Researcher: The target is a cupin domain-containing protein, with this sequence: MIIRDLAECPVTDARDGTHLCELLHPSHFSGGVGVRFSLAHAYLEPGEVSYSHRLTGSHEVYYILSGTGVMHIGGETEPVCAGQAVYIPVGAVQYIENTGVERLIFLAIVDPMWVADGDERVG

The starting minibinder is: GSSSSSSSEKSSESRRRLIELLERVIKALEKMLKEAEDKGDEEAREWLASLIASLKEFKEELEEAS

Backbone model:
């Protein structure tokens, strides 16, 4: 089993414009039998807004670790803060913005696991 | 400095932190599941229940590996 620590996880710019590192992905996780989801740690700096996108074959949950923001899903908007989870249905156009003064930090859980062919930028 | 070079302790600490994180996530998802039930959002309810079960299984595997 491979366990990734955030301190050792390389941060990259994700397709949706967030600063992201992958903590667990089944194609990179040889010891985690039975998991079909992927787990990523992501953040936005104050004032940043992710690009609009949709997952065509997966559900997604954001779990907010720190900060405050506004989540946009299919034309609906809701404020979010630490300790909250946000459900994003398959195919829903989504983006999130950091409306606070510190980093908006969240986990992204994608089930089935994230794949590039299923992640479509909208706009 | 403050850094540690023990790889065995780093691996155990990383696993423990992931387990604790999963506990917080599961708790939040269980609250979200209740809210989906209250709104009658059956698609969200079914998927959240499935995800929660998957996360609990993964957490149990991490606990057994420690």
């Amino acid at each position: 089993m491979i366990i990734r620590d955030l301190a050792e996880c390389p941060v990259t710019d994700a397709r949706d414009g967030t600063h992201l590192c992958e903590l667990l992905h089944p194609s990179h996780f040889s010891g985690g039998v039975g998991v079909r989801f992927s787990l990523a740690h992501a953040y936005l700096e104050p004032g940043e807004v992710s690009y609009s996108h949709r997952l065509t074959g997966s559900h997604e949950v954001y779990y907010i670790l720190s900060g405050t923001g506004v989540m946009h899903i299919g034309g609906e908007t809701e404020p979010v803060c630490a300790g909250q989870a946000v459900y994003i249905p398959v195919g829903a156009v989504q983006y999130i913005e950091n409306t606070g003064v510190e980093r908006l930090i969240f986990l992204a859980i994608v089930d089935p696991m994230w794949v590039a062919d299923g992640d479509e930028r909208v706009g | 400095g403050s850094s540690s070079s023990s790889s065995s302790e780093k691996s155990s600490e990383s696993r423990r932190r992931l387990i604790e994180l999963l506990e917080r996530v599961i708790k939040a998802l269980e609250k979200m599941l209740k809210e989906a039930e209250d709104k009658g959002d059956e698609e969200a309810r079914e998927w959240l229940a499935s995800l929660i079960a998957s996360l609990k299984e993964f957490k149990e595997e991490l606990e057994e590996a420690s």

Modeller: Every structure and effect here comes from a computational prediction, and none is confirmed by experiment.

Researcher: With the starting design as the parent, what does W to L at position 47, in the binder's second helix, do?

Modeller: Predicted affinity falls sharply. W47 lies against the target's H59, V61, Y87 and D111, all on strands, and hydrogen-bonds to D111. With leucine, the binder cannot be placed reliably. The broad aromatic ring may supply coverage that leucine cannot, and the parent keeps W47.

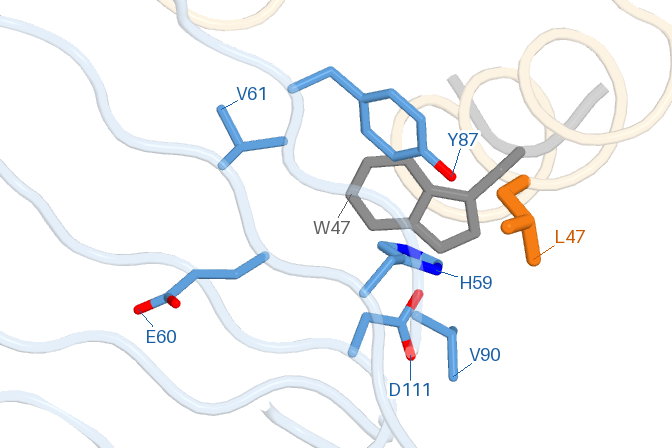
W47L with target H59, V61, Y87 and D111, showing the old side chain in gray, the new one in orange and target residues in blue. Dashes in these pictures mark polar contacts in a single prediction; the text follows the consensus of the predictions, so the two can differ.

Researcher: What about R to I at position 24 in the first helix, with A to W at position 65 in the second?

Modeller: The pair is predicted to impair binding. R24 only grazes target Y63, whereas I24 rests against it, and W65 reaches target M1 where alanine has no stable partner. These added contacts do not explain the loss, and neither mutation is kept.

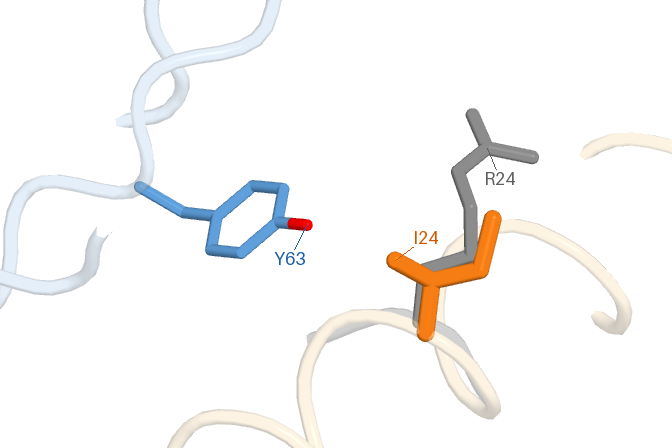
R24I beside target Y63.

Researcher: And L to V at position 51 with A to G at position 65, both in the second helix?

Modeller: Predicted affinity decreases, so the parent stands. L51 fits against target I109 and D111, which the shorter valine hardly reaches. The salt bridge from binder R17 to target D5 also disappears. Position 65 has no lasting contact either way, but glycine and valine both suit helices less well than the residues they replace, so either could contribute.

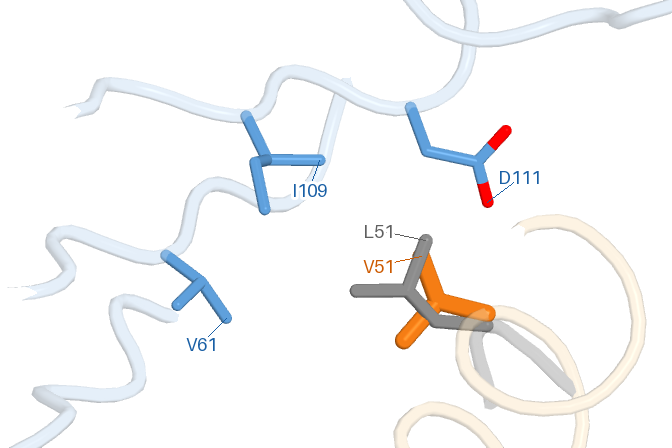
L51V with target V61, I109 and D111.

Researcher: In the first helix, how does R to H at position 17 fare with L to W at position 29?

Modeller: Predicted binding is greatly reduced. In the parent, R17 forms a salt bridge with target D5 and L29 touches target V61. The variant has no dependable bound arrangement and is dropped. Mostly neutral histidine may give up the charge pairing, and tryptophan may crowd the strands, but the two effects cannot be separated.

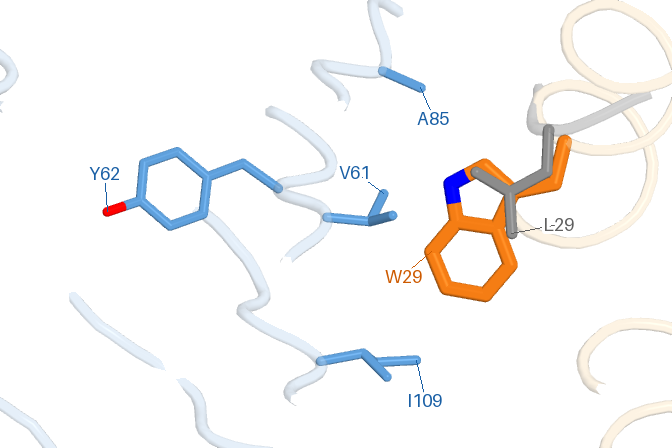
L29W with target V61, Y62, A85 and I109.

Researcher: What happens with M to L at position 32 in the first helix and W to F at position 47?

Modeller: Predicted affinity increases, and this variant becomes the parent. M32 covers target A85, V86 and Y87, while L32 here keeps A85 and V86. F47 retains target H59, Y87 and D111, giving up V61 and the hydrogen bond, so that bond appears dispensable in this combination. Compact hydrophobic side chains may fit these strands more comfortably, though neither mutation can take the credit alone.

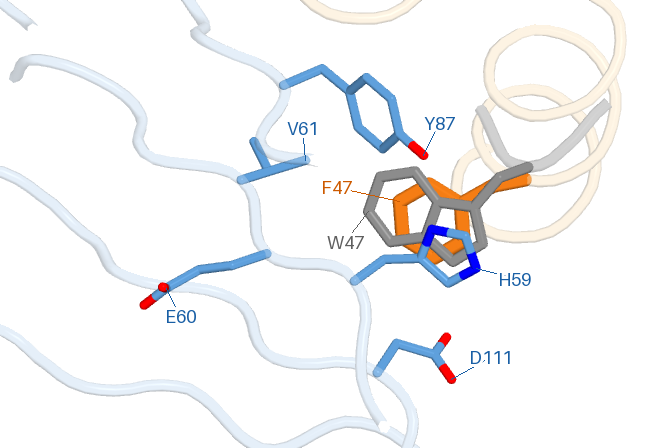
W47F with target H59, V61, Y87 and D111.

Researcher: On that parent, what does S to R at position 54, in the second helix, do?

Modeller: It is expected to reduce affinity. S54 sits against F37 in a target loop, and arginine exchanges that contact for a salt bridge with target D111. A small residue may simply fit better beside the ring than a long, charged one. Serine stays.

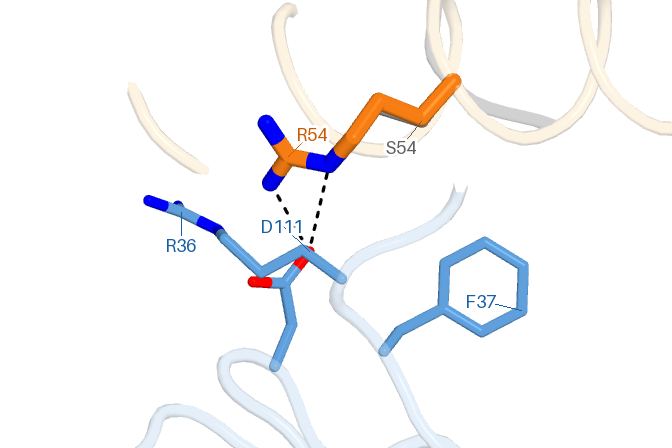
S54R with target R36, F37 and D111.

Researcher: How about L to F at position 21 in the first helix, with A to V at position 65?

Modeller: Predicted affinity falls steeply, and the pair is discarded. The parent's L21 nestles against target Y63 and L107, while A65 has no regular partner. The variant's placement on the target is uncertain. A rigid ring may be too bulky at position 21, although the valine could share the blame.

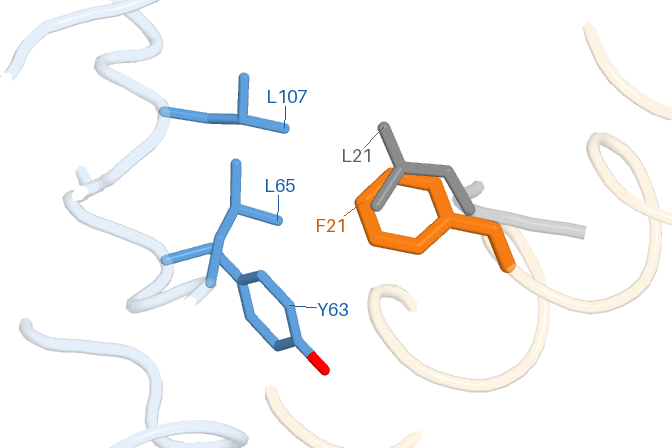
L21F with target Y63, L65 and L107.

Researcher: What does E to R at position 13, in the first helix, do?

Modeller: Predicted binding is essentially unchanged. Neither glutamate nor arginine engages the target consistently here, which probably explains why reversing the charge matters so little. The parent keeps E13.

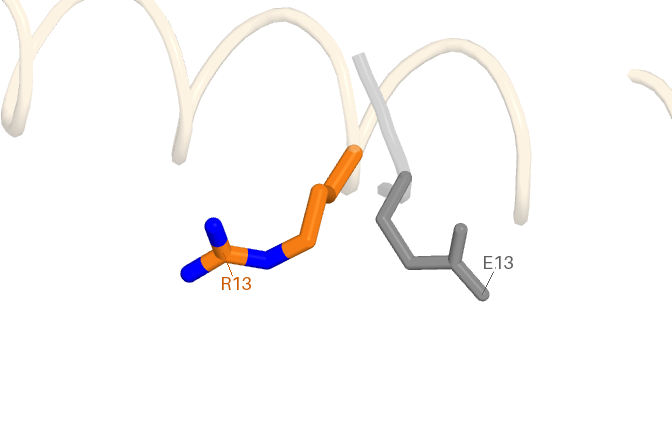
E13R, with no target residue near enough to be drawn.

Researcher: And F to V at position 47?

Modeller: That mutation is predicted to impair binding. Valine still meets target H59 and Y87 but loses D111. Nearby, binder L48 picks up target Y87, and binder L51 gains target V61 and D111. These neighbors apparently cannot make up for the missing ring, so F47 remains.

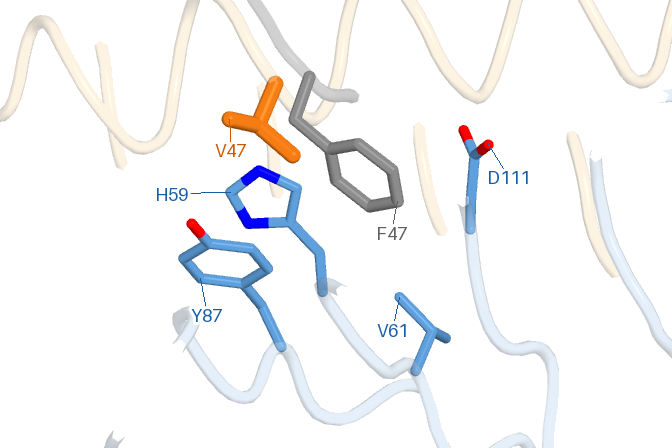
F47V with target H59, V61, Y87 and D111.

Researcher: What about L to K at position 32 with F to R at position 47?

Modeller: Predicted affinity decreases. K32 keeps target A85 but loses V86, and R47 keeps target H59 and Y87 but loses D111, despite their opposite charges. Binder R15, L48 and L51 gain contacts with target I3, Y87 and V61, respectively. Placing charges against a largely nonpolar patch may cost more than those contacts return. The parent stands.

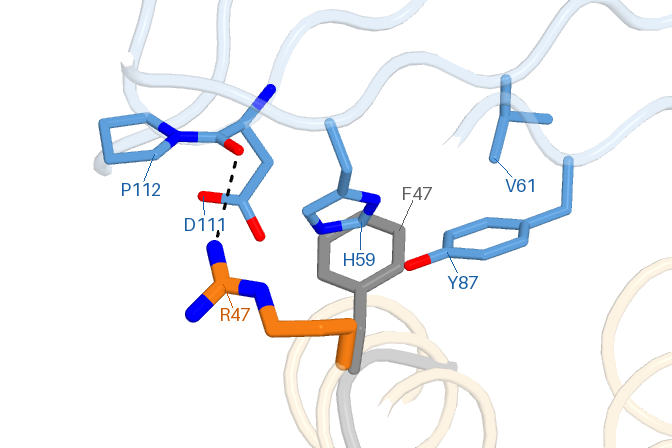
F47R with target H59, V61, Y87, D111 and P112.

Researcher: At the same sites, what comes of L to W at position 32 and F to D at position 47?

Modeller: Together they are expected to reduce affinity severely, and neither is kept. No reliable complex emerges, so the new contacts are unknown. Tryptophan may be too large for leucine's place over target A85 and V86, while aspartate would replace a ring with a negative charge near target D111. Either could be costly.

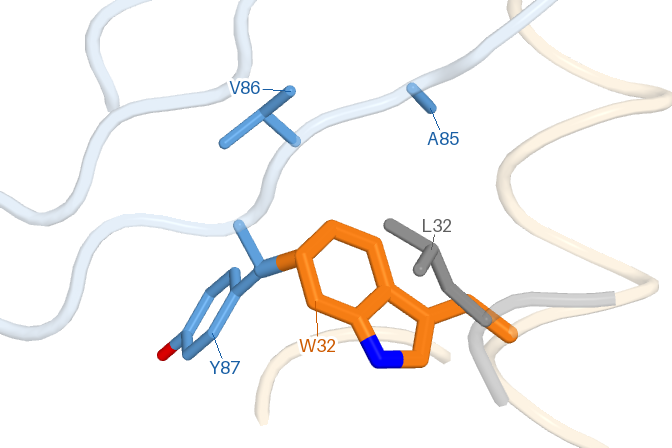
L32W with target A85, V86 and Y87.

Researcher: How does E to Q at position 60, in the second helix, fare?

Modeller: Predicted affinity stays about level. Neither side chain has a persistent target contact, so removing the charge seems to leave the interface alone. E60 is retained.

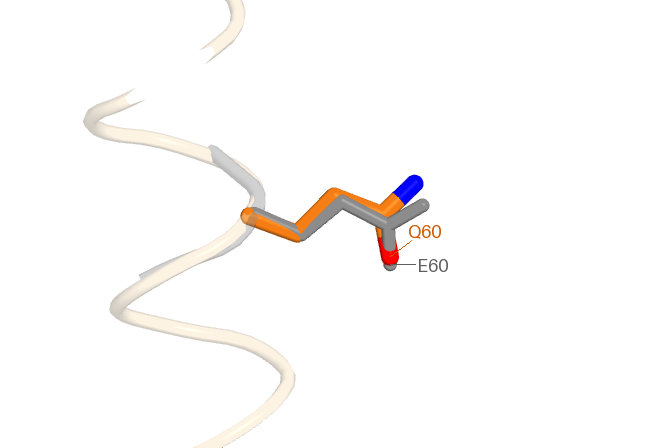
E60Q, with no target residue close enough to show.

Researcher: And K to R at position 10, in the first helix?

Modeller: There is no appreciable change in predicted binding. The mutation preserves the positive charge, and neither residue holds on to the target. The parent keeps K10.

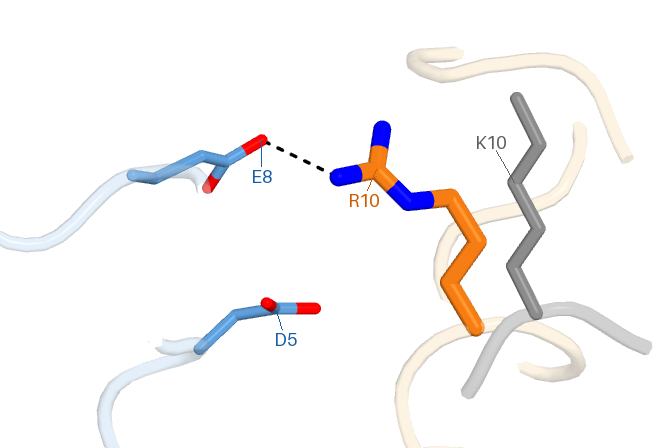
K10R with target D5 and E8.

Researcher: What does S to Y at position 54 do?

Modeller: Predicted binding is reduced. Tyrosine keeps target F37 and adds V35, and binder F47 gains target V61. However, binder S14 loses its hydrogen bond to target D5, and binder L21 and L55 come away from target L107 and F37, respectively. The large ring may shift the whole binder, gaining locally at the expense of both helices. Serine stays.

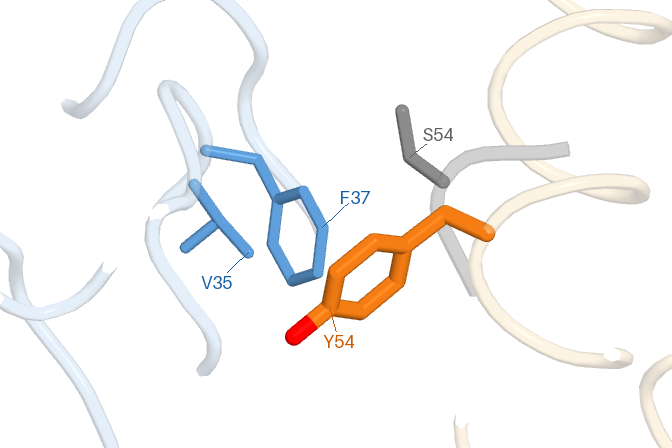
S54Y with target V35 and F37.

Researcher: In the second helix, what about E to H at position 43 with L to M at position 55?

Modeller: Predicted affinity is about the same. E43 touches target H59, a contact that histidine does not maintain. M55 preserves leucine's contact with target F37 and extends to I109. A loss and a gain may cancel, or both may be unimportant. Neither mutation is carried forward.

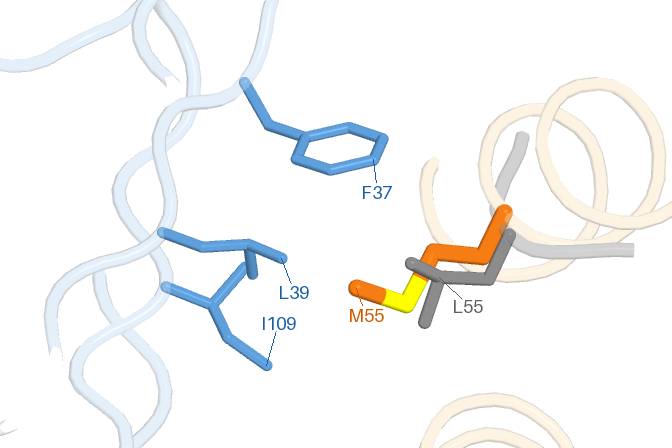
L55M with target F37, L39 and I109.

Researcher: How does L to M at position 18, in the first helix, fare?

Modeller: Predicted affinity rises. L18 only brushes target I3, whereas M18 settles against L39 on a target strand. Methionine is longer, unbranched and flexible, which plausibly lets it reach a hydrophobic spot that leucine misses. As the only mutation, it accounts for the gain, and this variant becomes the parent.

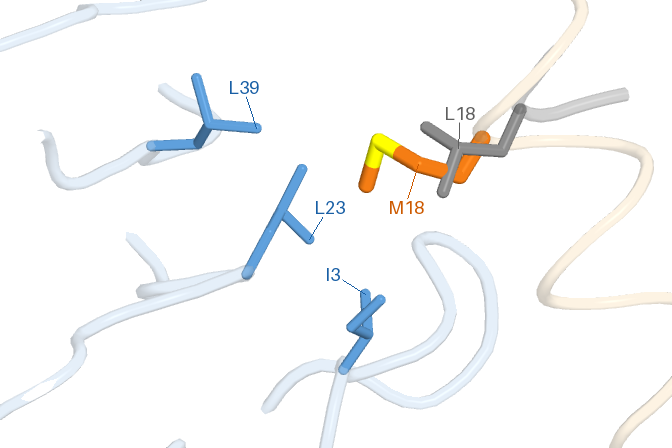
L18M with target I3, L23 and L39.

Researcher: With M18 in place, what does S to R at position 54 do?

Modeller: Predicted affinity decreases by a wide margin. Arginine keeps serine's contact with target F37 and forms a salt bridge with D111, but it also lies close to the target's positively charged R36. Repulsion may deepen the loss here. Since arginine on the earlier parent and tyrosine also fare worse, bulk is a plausible shared cause. S54 remains.

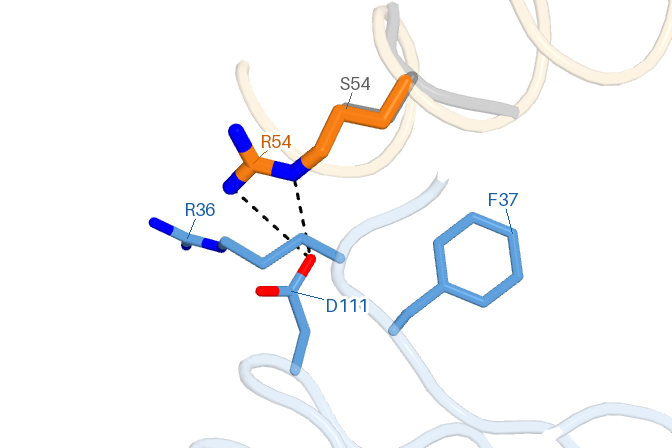
S54R with target R36, F37 and D111.

Researcher: What about E to R at position 13 together with S to A at position 14, in the first helix?

Modeller: Predicted binding is much the same. R13 now forms salt bridges with target D5 and E8, where E13 has no stable partner. A14 touches D5 but lacks the hydroxyl for serine's hydrogen bond. Elsewhere, binder K10 pairs with target E8 and binder R24 meets target Y63, while binder S54 leaves target F37. The gains and losses may offset each other, and the parent stands.

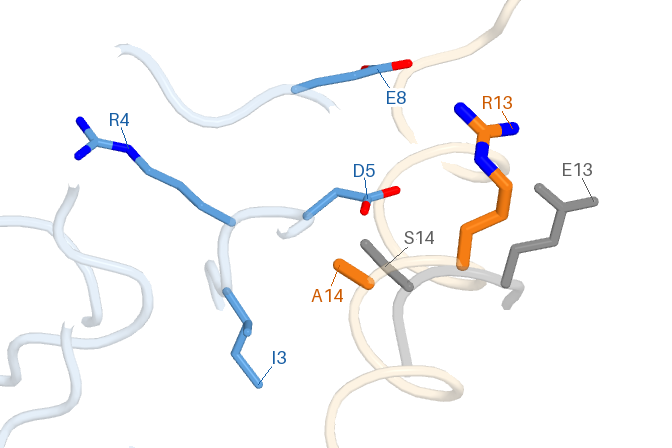
S14A and E13R with target I3, R4, D5 and E8.

Researcher: And A to M at position 65?

Modeller: Predicted affinity holds roughly steady. Like alanine, methionine finds no lasting target contact from this end of the second helix, so its extra length seems to add nothing. A65 stays.

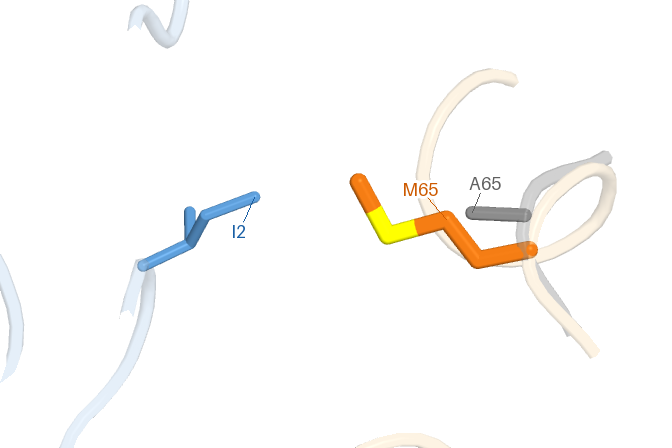
A65M beside target I2.

Researcher: Which design is best overall?

Modeller: The parent carrying L18M, M32L and W47F. Its predicted binding is greatly improved over the start, and its interface is modelled with confidence. Its sequence is: GSSSSSSSEKSSESRRRMIELLERVIKALEKLLKEAEDKGDEEAREFLASLIASLKEFKEELEEAS

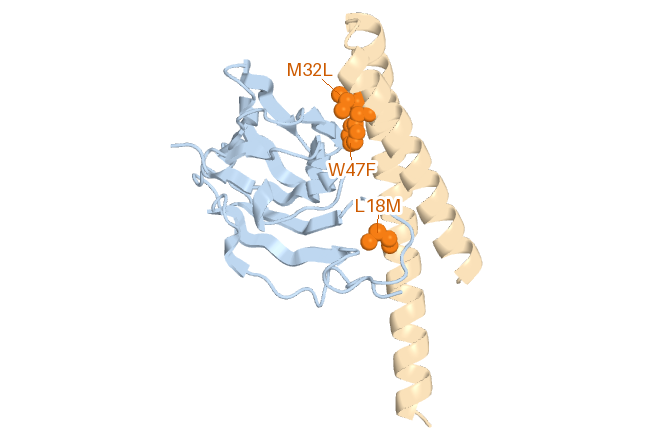
The whole final complex, with the target pale blue, the binder pale orange and side chains that differ from the start as orange spheres.

Researcher: What does this target want from a binder?

Modeller: The predictions favor two helices laying well-fitted hydrophobic side chains across the target's strands. On the first helix, flexible M18 reaches target L39, L21 meets target L107, V25 and A28 cover target Y63, L29 meets target V61, and L32 lies over target A85 to Y87. At the polar edge, binder S14 and R17 offer target D5 a hydrogen bond and a salt bridge.

On the second helix, they favor an aromatic ring at position 47 against target H59, Y87 and D111, with phenylalanine alongside binder L32 the best combination tried. Leucine at 51 reaches target I109, and a small serine at 54 suits target F37. Binder L55 and F58 also meet F37, and F58 and L62 cover target I3, although positions 58 and 62 are untested.

The predictions disfavor bulk at 54 and smaller aliphatic residues at 47. Variants with larger rings at 21, 29 or 32, charges at 32 and 47, or valine at 51 also fare worse, though that evidence comes from paired mutations. Changes at 10, 13, 60 and 65 bring no evident benefit, and an added contact or salt bridge does not by itself mean higher predicted affinity.